# Tuning a nanobody against a BACON domain-containing protein

Our target was a BACON domain-containing protein from Phocaeicola, or possibly one domain of it: MDVSSSASWSGSASGFSRSGTTVTVAANGSTSSRNCTYTASYGGKSGHVTIHQDGKPADVITYGYIFTLGAVSGDDVVSTGGTVTYSVTSQKITYTNGSETSRSNIGWSASANVSWISAGTNSATVSENPTTSDRSGTITLTQNESGRKLSITVYQDRKVSVDIN

Our starting binder was a nanobody of 121 residues: QVQLVESGGGLVQAGGSLRLSCAASGFTVSGATAAWYRQAPGKEREWVAAIIGKSDKLRYADSVKGRFTISRDNAKNTVYLQMNSLKPEDTAVYYCNVEYFDSRGSYENYWGQGTQVTVSA

Backbone model:
Amino acid sequence: MDVSSSASWSGSASGFSRSGTTVTVAANGSTSSRNCTYTASYGGKSGHVTIHQDGKPADVITYGYIFTLGAVSGDDVVSTGGTVTYSVTSQKITYTNGSETSRSNIGWSASANVSWISAGTNSATVSENPTTSDRSGTITLTQNESGRKLSITVYQDRKVSVDIN
Amino acid sequence: QVQLVESGGGLVQAGGSLRLSCAASGFTVSGATAAWYRQAPGKEREWVAAIIGKSDKLRYADSVKGRFTISRDNAKNTVYLQMNSLKPEDTAVYYCNVEYFDSRGSYENYWGQGTQVTVSA
């Protein structure tokens, strides 16, 4: 005698559907696992079976970064000083399961390797060159989150003496 | 692909001369700003000379003024550094640097791998 077909079955849970000895399991839209326990009763005896279904995989979130310079102007500076201007694109791309789902602007910082350049995020101030020597300095832009760097070289003319008789 | 290849380094006695070359490929040096830098062991990389983009203005660090000459040959797509009256203090790895806007409107900064110059007393 097939006891499972003659038994009285009980039990239910969301996503599990029983017809006779067959259970149909719907896709689980939740990341949480779920169970359904079916209890069989026959002749005053009982048994159970528990069907386990995993949750769906969690989304995989990864990031990409864009850090580029556009226009740079004023980086060839007369001896009296000037302003260097630069346009920056600094973005973080969010990928969900490998596909881009968003991008946002993120911060960066600026520094210079010489005291005569005061670097800001979109412009730098270049002080007068009081010397008779041409000089060079470097502005470094750093994307804060990724640590990626961009650089701009600034060249400044020497002070030219005019000999007036 | 962009590539800068330096050559012409070597061992030379003090008072001697060397000519460094920086051959560019993947872009044209015409209108770009080109420079030479150098780095001695245990020291920071320092600027040596530059030829400014479209103006062709020449710039020199004070330590090399009158001894070194930067030039550019647009037909050969090459930047040069003529080094005369060399001193032991000029011993360093010399790097070519080029800055330019690429065809996509992005400001680019490229470096070569360097060439060793050693000046013996």
């Amino acid at each position: 005698m097939d006891v499972s077909s003659s038994a009285s079955w009980s039990g239910s849970a969301s996503g599990f559907s029983r017809s006779g000895t067959t259970v149909t399991v719907a896709a689980n839209g939740s990341t949480s696992s779920r169970n359904c326990t079916y209890t069989a009763s026959y002749g005053g005896k009982s048994g159970h079976v528990t069907i386990h279904q995993d949750g769906k995989p969690a989304d995989v979130i990864t990031y990409g970064y864009i850090f580029t310079l556009g226009a740079v102007s004023g980086d060839d500076v007369v001896s009296t000083g000037g302003t260097v201007t630069y346009s920056v694109t600094s973005q973080k791309i969010t990928y969900t399961n490998g596909s881009e789902t968003s991008r946002s602007n993120i911060g960066w910082s600026a520094s210079a390797n010489v005291s005569w350049i005061s670097a800001g995020t979109n412009s730098a101030t270049v002080s007068e060159n009081p010397t008779t020597s041409d000089r060079s300095g470097t502005i470094t832009l750093t994307q804060n989150e990724s640590g990626r760097k961009l650089s701009i070289t600034v060249y400044q003319d020497r002070k030219v003496s005019v000999d007036i008789n | 692909q962009v590539q800068l290849v330096e050559s012409g380094g070597g061992l030379v006695q003090a008072g001697g001369s060397l000519r460094l070359s920086c051959a560019a490929s993947g872009f044209t040096v015409s209108g770009a700003t080109a420079a030479w830098y150098r780095q001695a062991p245990g020291k920071e990389r320092e600027w040596v000379a530059a030829i400014i983009g479209k103006s062709d203005k020449l710039r020199y660090a004070d330590s090399v003024k009158g001894r070194f000459t930067i030039s550019r040959d647009n037909a050969k797509n090459t930047v040069y550094l003529q080094m005369n009256s060399l001193k032991p203090e000029d011993t360093a790895v010399y790097y070519c640097n080029v800055e330019y806007f690429d065809s996509r409107g992005s400001y680019e900064n490229y470096w070569g791998q360097g060439t060793q110059v050693t000046v013996s007393a």

The site combined target strands, including L69 to V72 and S151 to Y155, with loops bearing the acidic D75, D76, D134 and D157. The nanobody met it with all three CDR loops and with framework residues such as W47. Numbering runs sequentially along each chain, without an antibody scheme.

Every structure and outcome here was computed, by predicting the complex and scoring its interface, and nothing was measured. Each mutant was built on the best design so far, the template, and compared with it. Mutations were always in the binder.

## 1. A35S, F101R and G105R

Our first mutant, combining A35S, F101R and G105R, ranked lower than the template. In CDR3, F101 had rested against target G70 and A71, while G105 grazed target L69 and G70. A35, in CDR1, had only brushed target Y155. The mutant could not be placed reliably, and no single mutation could be blamed.

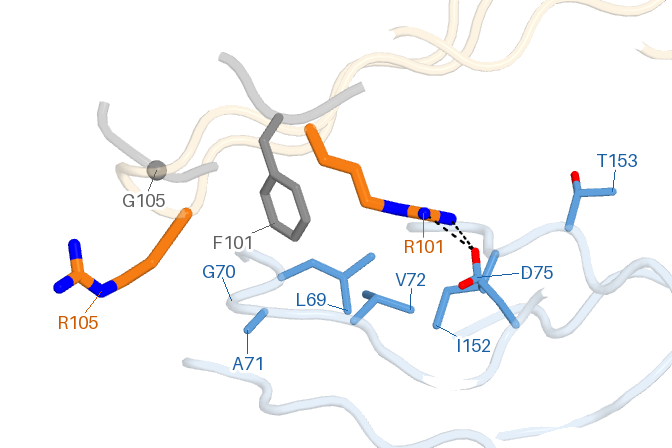
F101R and G105R are shown near target L69 to V72, with old side chains gray, new ones orange and target residues blue. These views use one predicted model apiece and draw its polar contacts as dashes; the description keeps to bonds found in a majority of the models.

## 2. A35L

A35L alone was inferior by the score. Alanine had just reached target Y155, and with leucine no dependable binding arrangement emerged. Perhaps the larger side chain lacked room, although the contacts did not establish that.

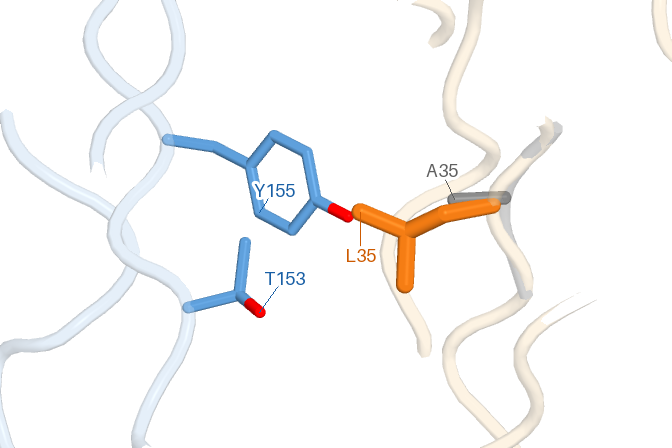
A35L is overlaid on the template's pose beside target T153 and Y155.

## 3. S55K, K57H and Y107F

Together, S55K, K57H and Y107F ranked lower. In CDR2, S55 had skimmed target D76, and K57 had formed salt bridges with target D76 and D157. In CDR3, Y107 had lain against target L69 and V72, bonding to L69 backbone to backbone. Histidine, usually neutral, may have served the aspartates poorly, but the new complex was too uncertain to tell.

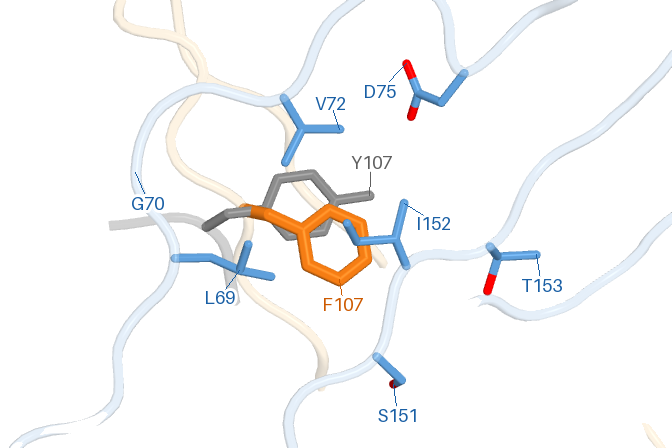
Y107F is superimposed on the template's pose near target L69, V72 and I152.

## 4. N97Y and F101A

The CDR3 pair N97Y and F101A fell below the template. N97 had scarcely met target T153, whereas F101 had covered target G70 and A71. Adding one ring or removing the other could explain why the prediction did not settle.

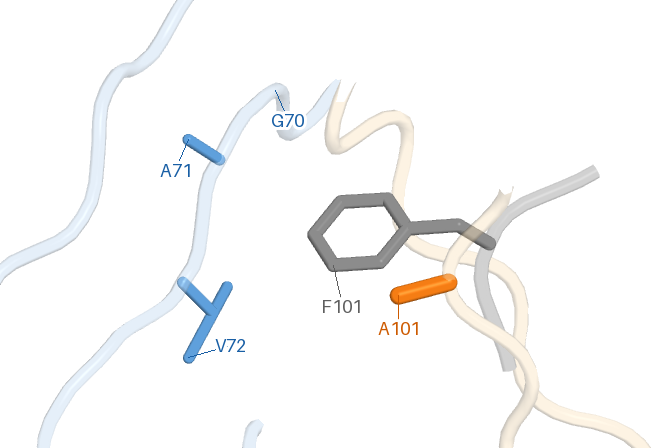
F101A is laid onto the template's pose beside target G70, A71 and V72.

## 5. A35D and S106T

A35D with S106T also ranked lower. S106, in CDR3, had hydrogen-bonded to the backbone of target L69, and A35 had sat at the edge of target Y155. Aspartate may have put a charge somewhere poorly solvated, but no trustworthy complex was available to check.

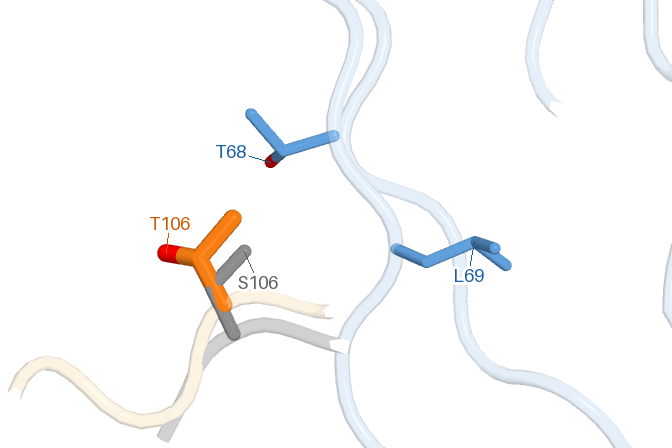
S106T is shown beside target T68 and L69.

## 6. S106T

On its own, S106T ranked far higher and was carried forward. Serine's hydrogen bond to the backbone of target L69 gave way to packing against target T68. Threonine's extra methyl group plausibly improved the fit, and its branching may have steadied the loop. In hindsight, A35D was the likely liability in the previous mutant.

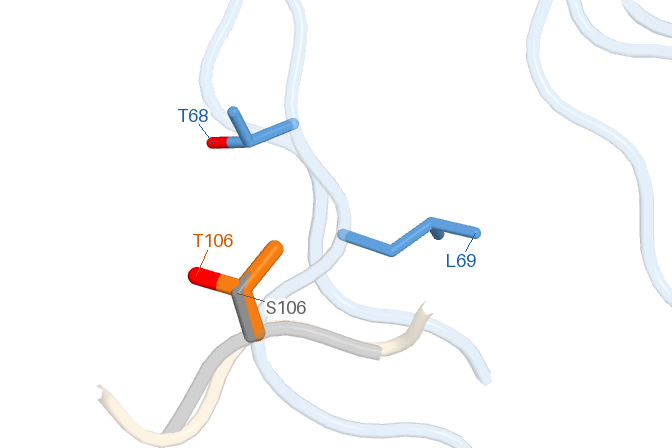
Target T68 and L69 are drawn alongside S106T.

## 7. K57Y, T106F and Y107M

Against the new template, K57Y, T106F and Y107M were far inferior by the score. They replaced the lysine paired with target D76, the threonine against target T68, and a tyrosine that nestled against target L69, V72 and I152 while hydrogen-bonding to D75. No credible docking remained, and the individual costs could not be separated.

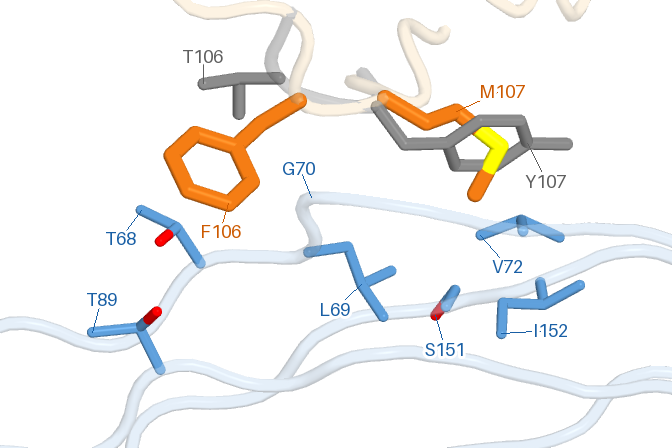
Y107M and T106F are overlaid on the template's pose near target T68, L69, V72 and I152.

## 8. N109D

The single mutation N109D ranked far lower. This CDR3 asparagine had only grazed target S151 and T153, yet the mutant had no reliable placement. Because aspartate is almost the same size, the likely trouble was its negative charge near an acidic site, or the loss of the amide's hydrogen-bond donor.

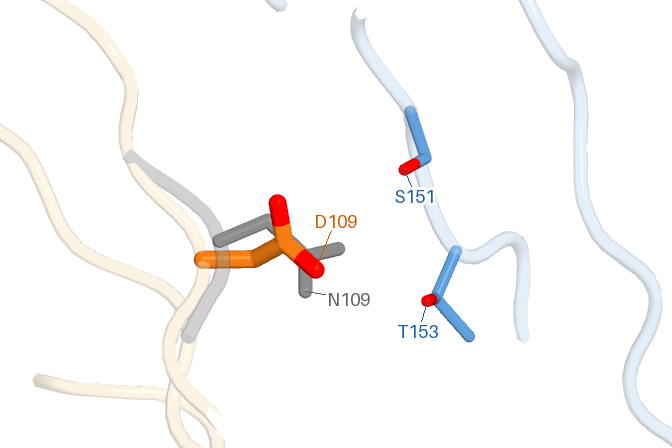
N109D appears beside target S151 and T153.

## 9. G105T

G105T likewise landed far below the template. Glycine's faint contact with target L69 and G70 did not explain why the predicted complex became uncertain. The loop may have needed glycine's small size or backbone freedom.

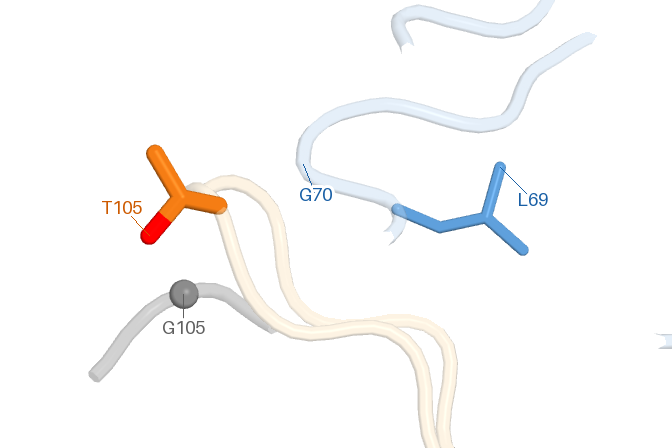
G105T is laid onto the template's pose next to target L69 and G70.

## 10. R59I

With R59I, the design was far inferior by the score. This CDR2 arginine had leaned on target D134 and formed a salt bridge with target D157. Isoleucine offers neither the reach nor the charge, which probably explains why no convincing arrangement was found.

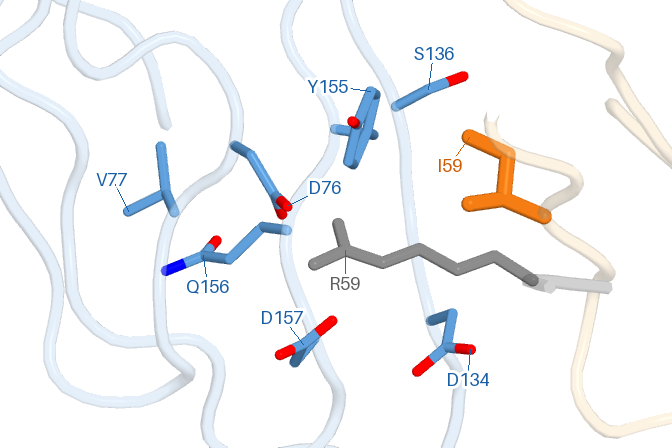
R59I is shown among target D76, D134, Y155 and D157.

## 11. R59N, F101R and N109L

Combining R59N, F101R and N109L gave a far lower rank. Gone were the charge facing target D157, the ring against target A71 and V72, and the amide near target S151 and T153. The new contacts could not be trusted, but R59I suggested that losing R59 might have been enough.

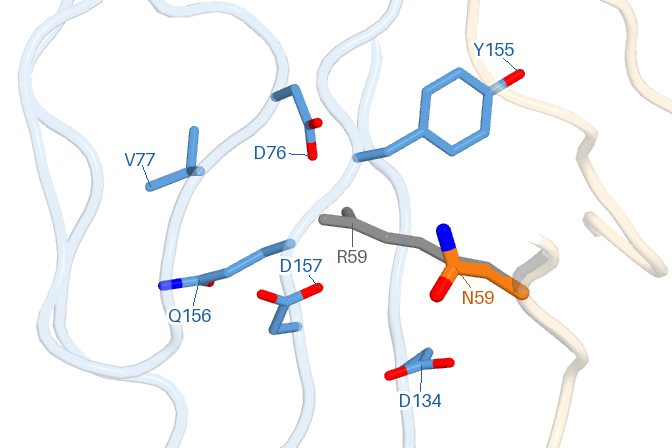
R59N is superimposed on the template's pose near target D76, D134 and D157.

## 12. A35V and E99I

The mutant carrying A35V and E99I ranked far lower. E99, in CDR3, had hydrogen-bonded to both the backbone and side chain of target T153, which an isoleucine side chain cannot do. Valine also added bulk near target Y155. Either change could have left the binder without a clear position.

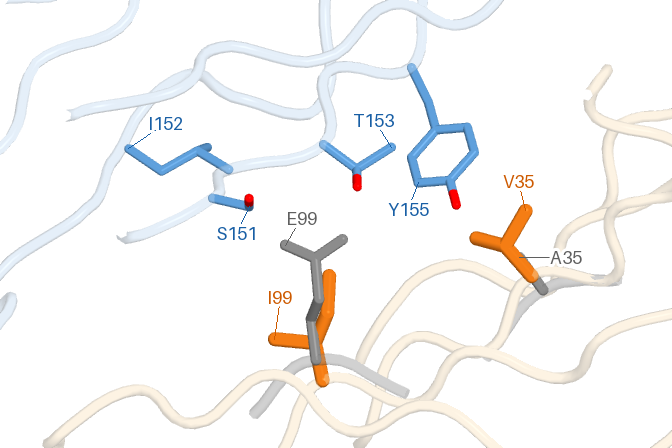
E99I and A35V are overlaid on the template's pose beside target T153 and Y155.

## 13. F101I

F101I was inferior by the score. Phenylalanine had pressed against target A71 and V72, whereas isoleucine only skimmed that stretch. Binder T106 also lost its packing against target T68, and binder Y107 its hydrogen bond to target D75. The shorter side chain apparently reached the strand poorly and unsettled its neighbours.

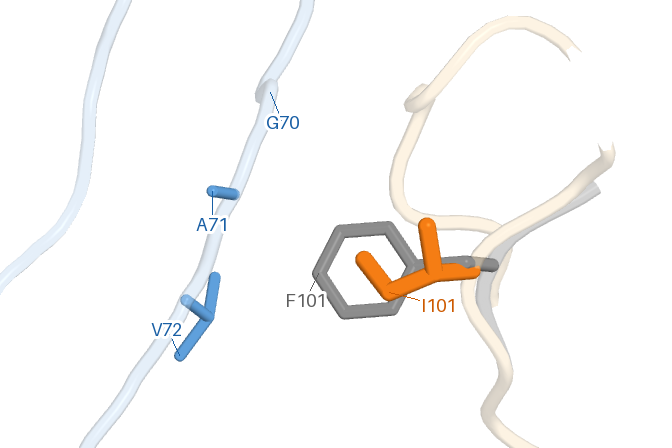
F101I is shown with target G70, A71 and V72.

## 14. T106N, Y107L and N109R

T106N, Y107L and N109R together ranked far below the template. They exchanged the threonine against target T68, removed the ring against target L69, V72 and I152, and put a long, charged side chain near target S151. Lost packing was a reasonable suspect, though the mutant's placement was unresolved.

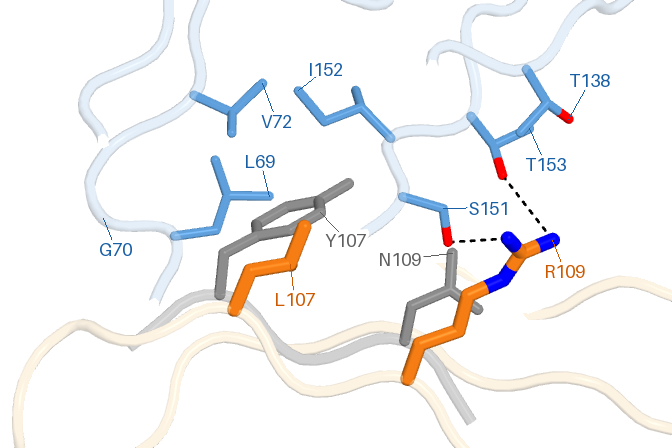
Y107L and N109R appear near target L69, V72 and S151 to T153.

## 15. T106R and Y107F

The pairing of T106R with Y107F proved far inferior by the score. Phenylalanine kept the ring but lacked the hydroxyl for bonding to target D75, and arginine was much larger than the threonine beside target T68. The predicted complex was unreliable, and neither mutation was tried alone.

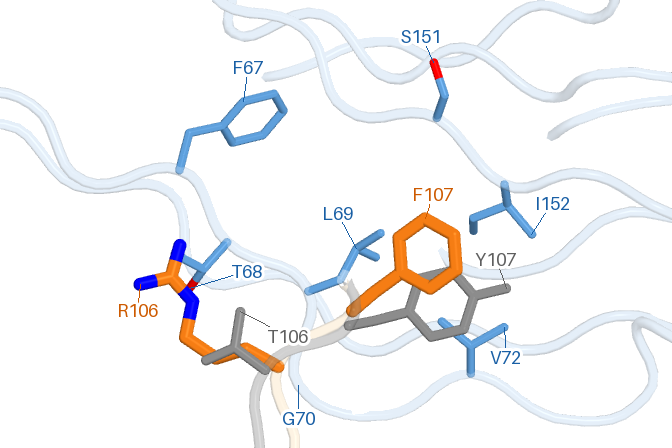
Y107F and T106R are laid onto the template's pose near target T68, L69 and V72.

## 16. R59S, E99Q and G105Y

R59S, E99Q and G105Y ranked far lower as a group. R59 had paired with target D157, E99 had bonded to target T153, and G105 had brushed target L69 and G70. No secure arrangement emerged. Single mutations at 59 and 105 had already been costly, so this said little about E99Q.

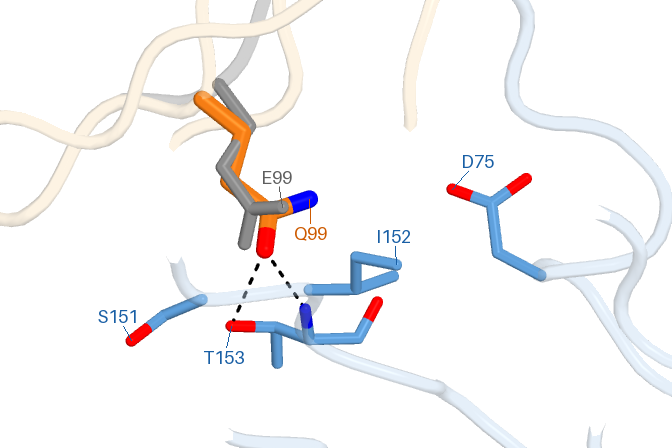
E99Q is shown near target D75 and S151 to T153.

## 17. E99Q and F101R

E99Q with F101R ranked higher, and both entered the template. Q99 kept the hydrogen bond to the backbone of target T153 and added one to target D75. R101 traded phenylalanine's packing for a hydrogen bond to the backbone of target V72 and a salt bridge with D75. Removing a negative charge and adding a positive one plausibly suited that aspartate, though neither mutation was isolated.

The neighbouring contacts shifted too. Binder Y107 moved its backbone pairing from target L69 to G70, and bonded to the backbone of target T153 instead of D75. Binder N109 gained a hydrogen bond to target S151, while binder T106 lost its packing against target T68. Notice that both mutations had appeared in lower-ranking mutants: a poor combination need not condemn each member.

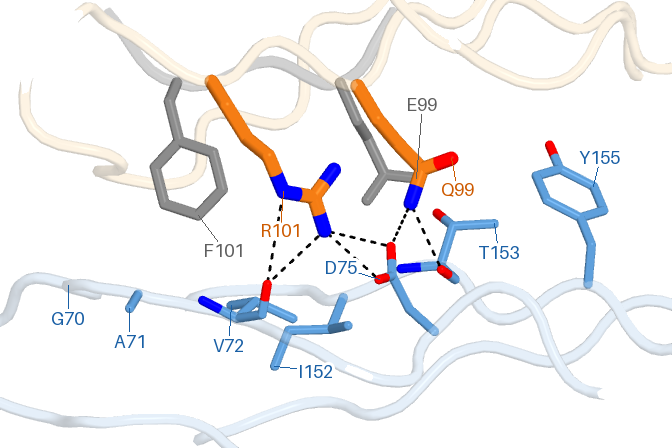
E99Q and F101R are shown with target V72, D75 and T153.

## 18. I52S, E108L and N109Q

The mutant with I52S, E108L and N109Q was superior by the score, and all three were kept. In CDR2, I52 had rested against target D76 and Y155, whereas serine hardly reached D76. Position 108, in CDR3, made no lasting target contact before or after. Q109 kept hydrogen bonds to target T153 and the backbone of S151, but not to the S151 side chain.

Meanwhile, binder R59 gained a salt bridge with target D76 and packing against Y155, and binder K57 settled against target D157. The smaller serine may have made room for R59, but the credit could not be divided.

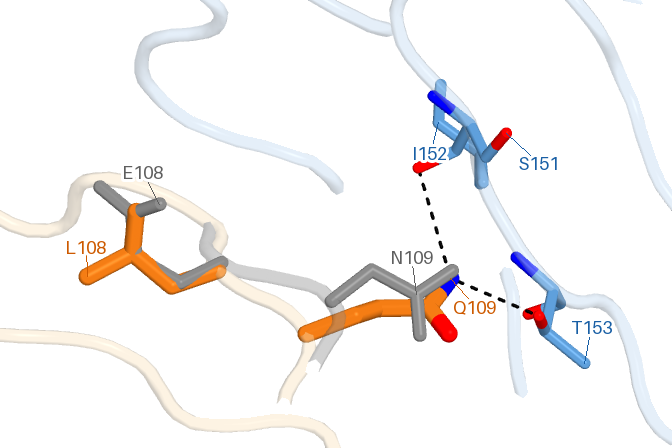
N109Q and E108L appear with target S151, I152 and T153.

## What the predictions favor

The best design carried I52S, E99Q, F101R, S106T, E108L and N109Q. It ranked far higher than the start, with a confidently predicted interface: QVQLVESGGGLVQAGGSLRLSCAASGFTVSGATAAWYRQAPGKEREWVAAISGKSDKLRYADSVKGRFTISRDNAKNTVYLQMNSLKPEDTAVYYCNVQYRDSRGTYLQYWGQGTQVTVSA

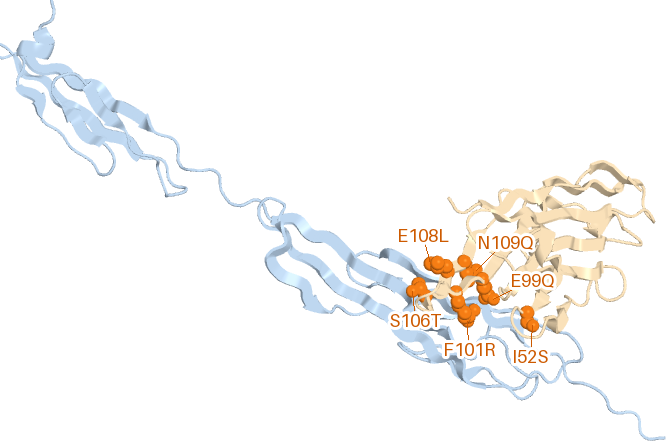
The whole final complex is shown with the target pale blue, the binder pale orange and side chains that differ from the start as orange spheres.

So what does this target want? The predictions favor positive side chains facing its acidic loops: binder K57 at D157, R59 at D76 and D157, and R101 at D75. Along its strands, they favor neutral amides at binder positions 99 and 109, bonding to target T153 and S151, and a tyrosine at 107 against target L69, V72 and I152. Threonine at 106 gave the one large gain, although its packing contact did not persist. Binder T33, Y37, W47 and A50 surrounded target Y155, but were never varied.

The predictions argue against removing the charge at binder position 59, putting an acid at 109, or shortening 101 to isoleucine. They also favor leaving binder A35 and G105 small: both made little contact with the target, yet every mutant that changed either ranked lower.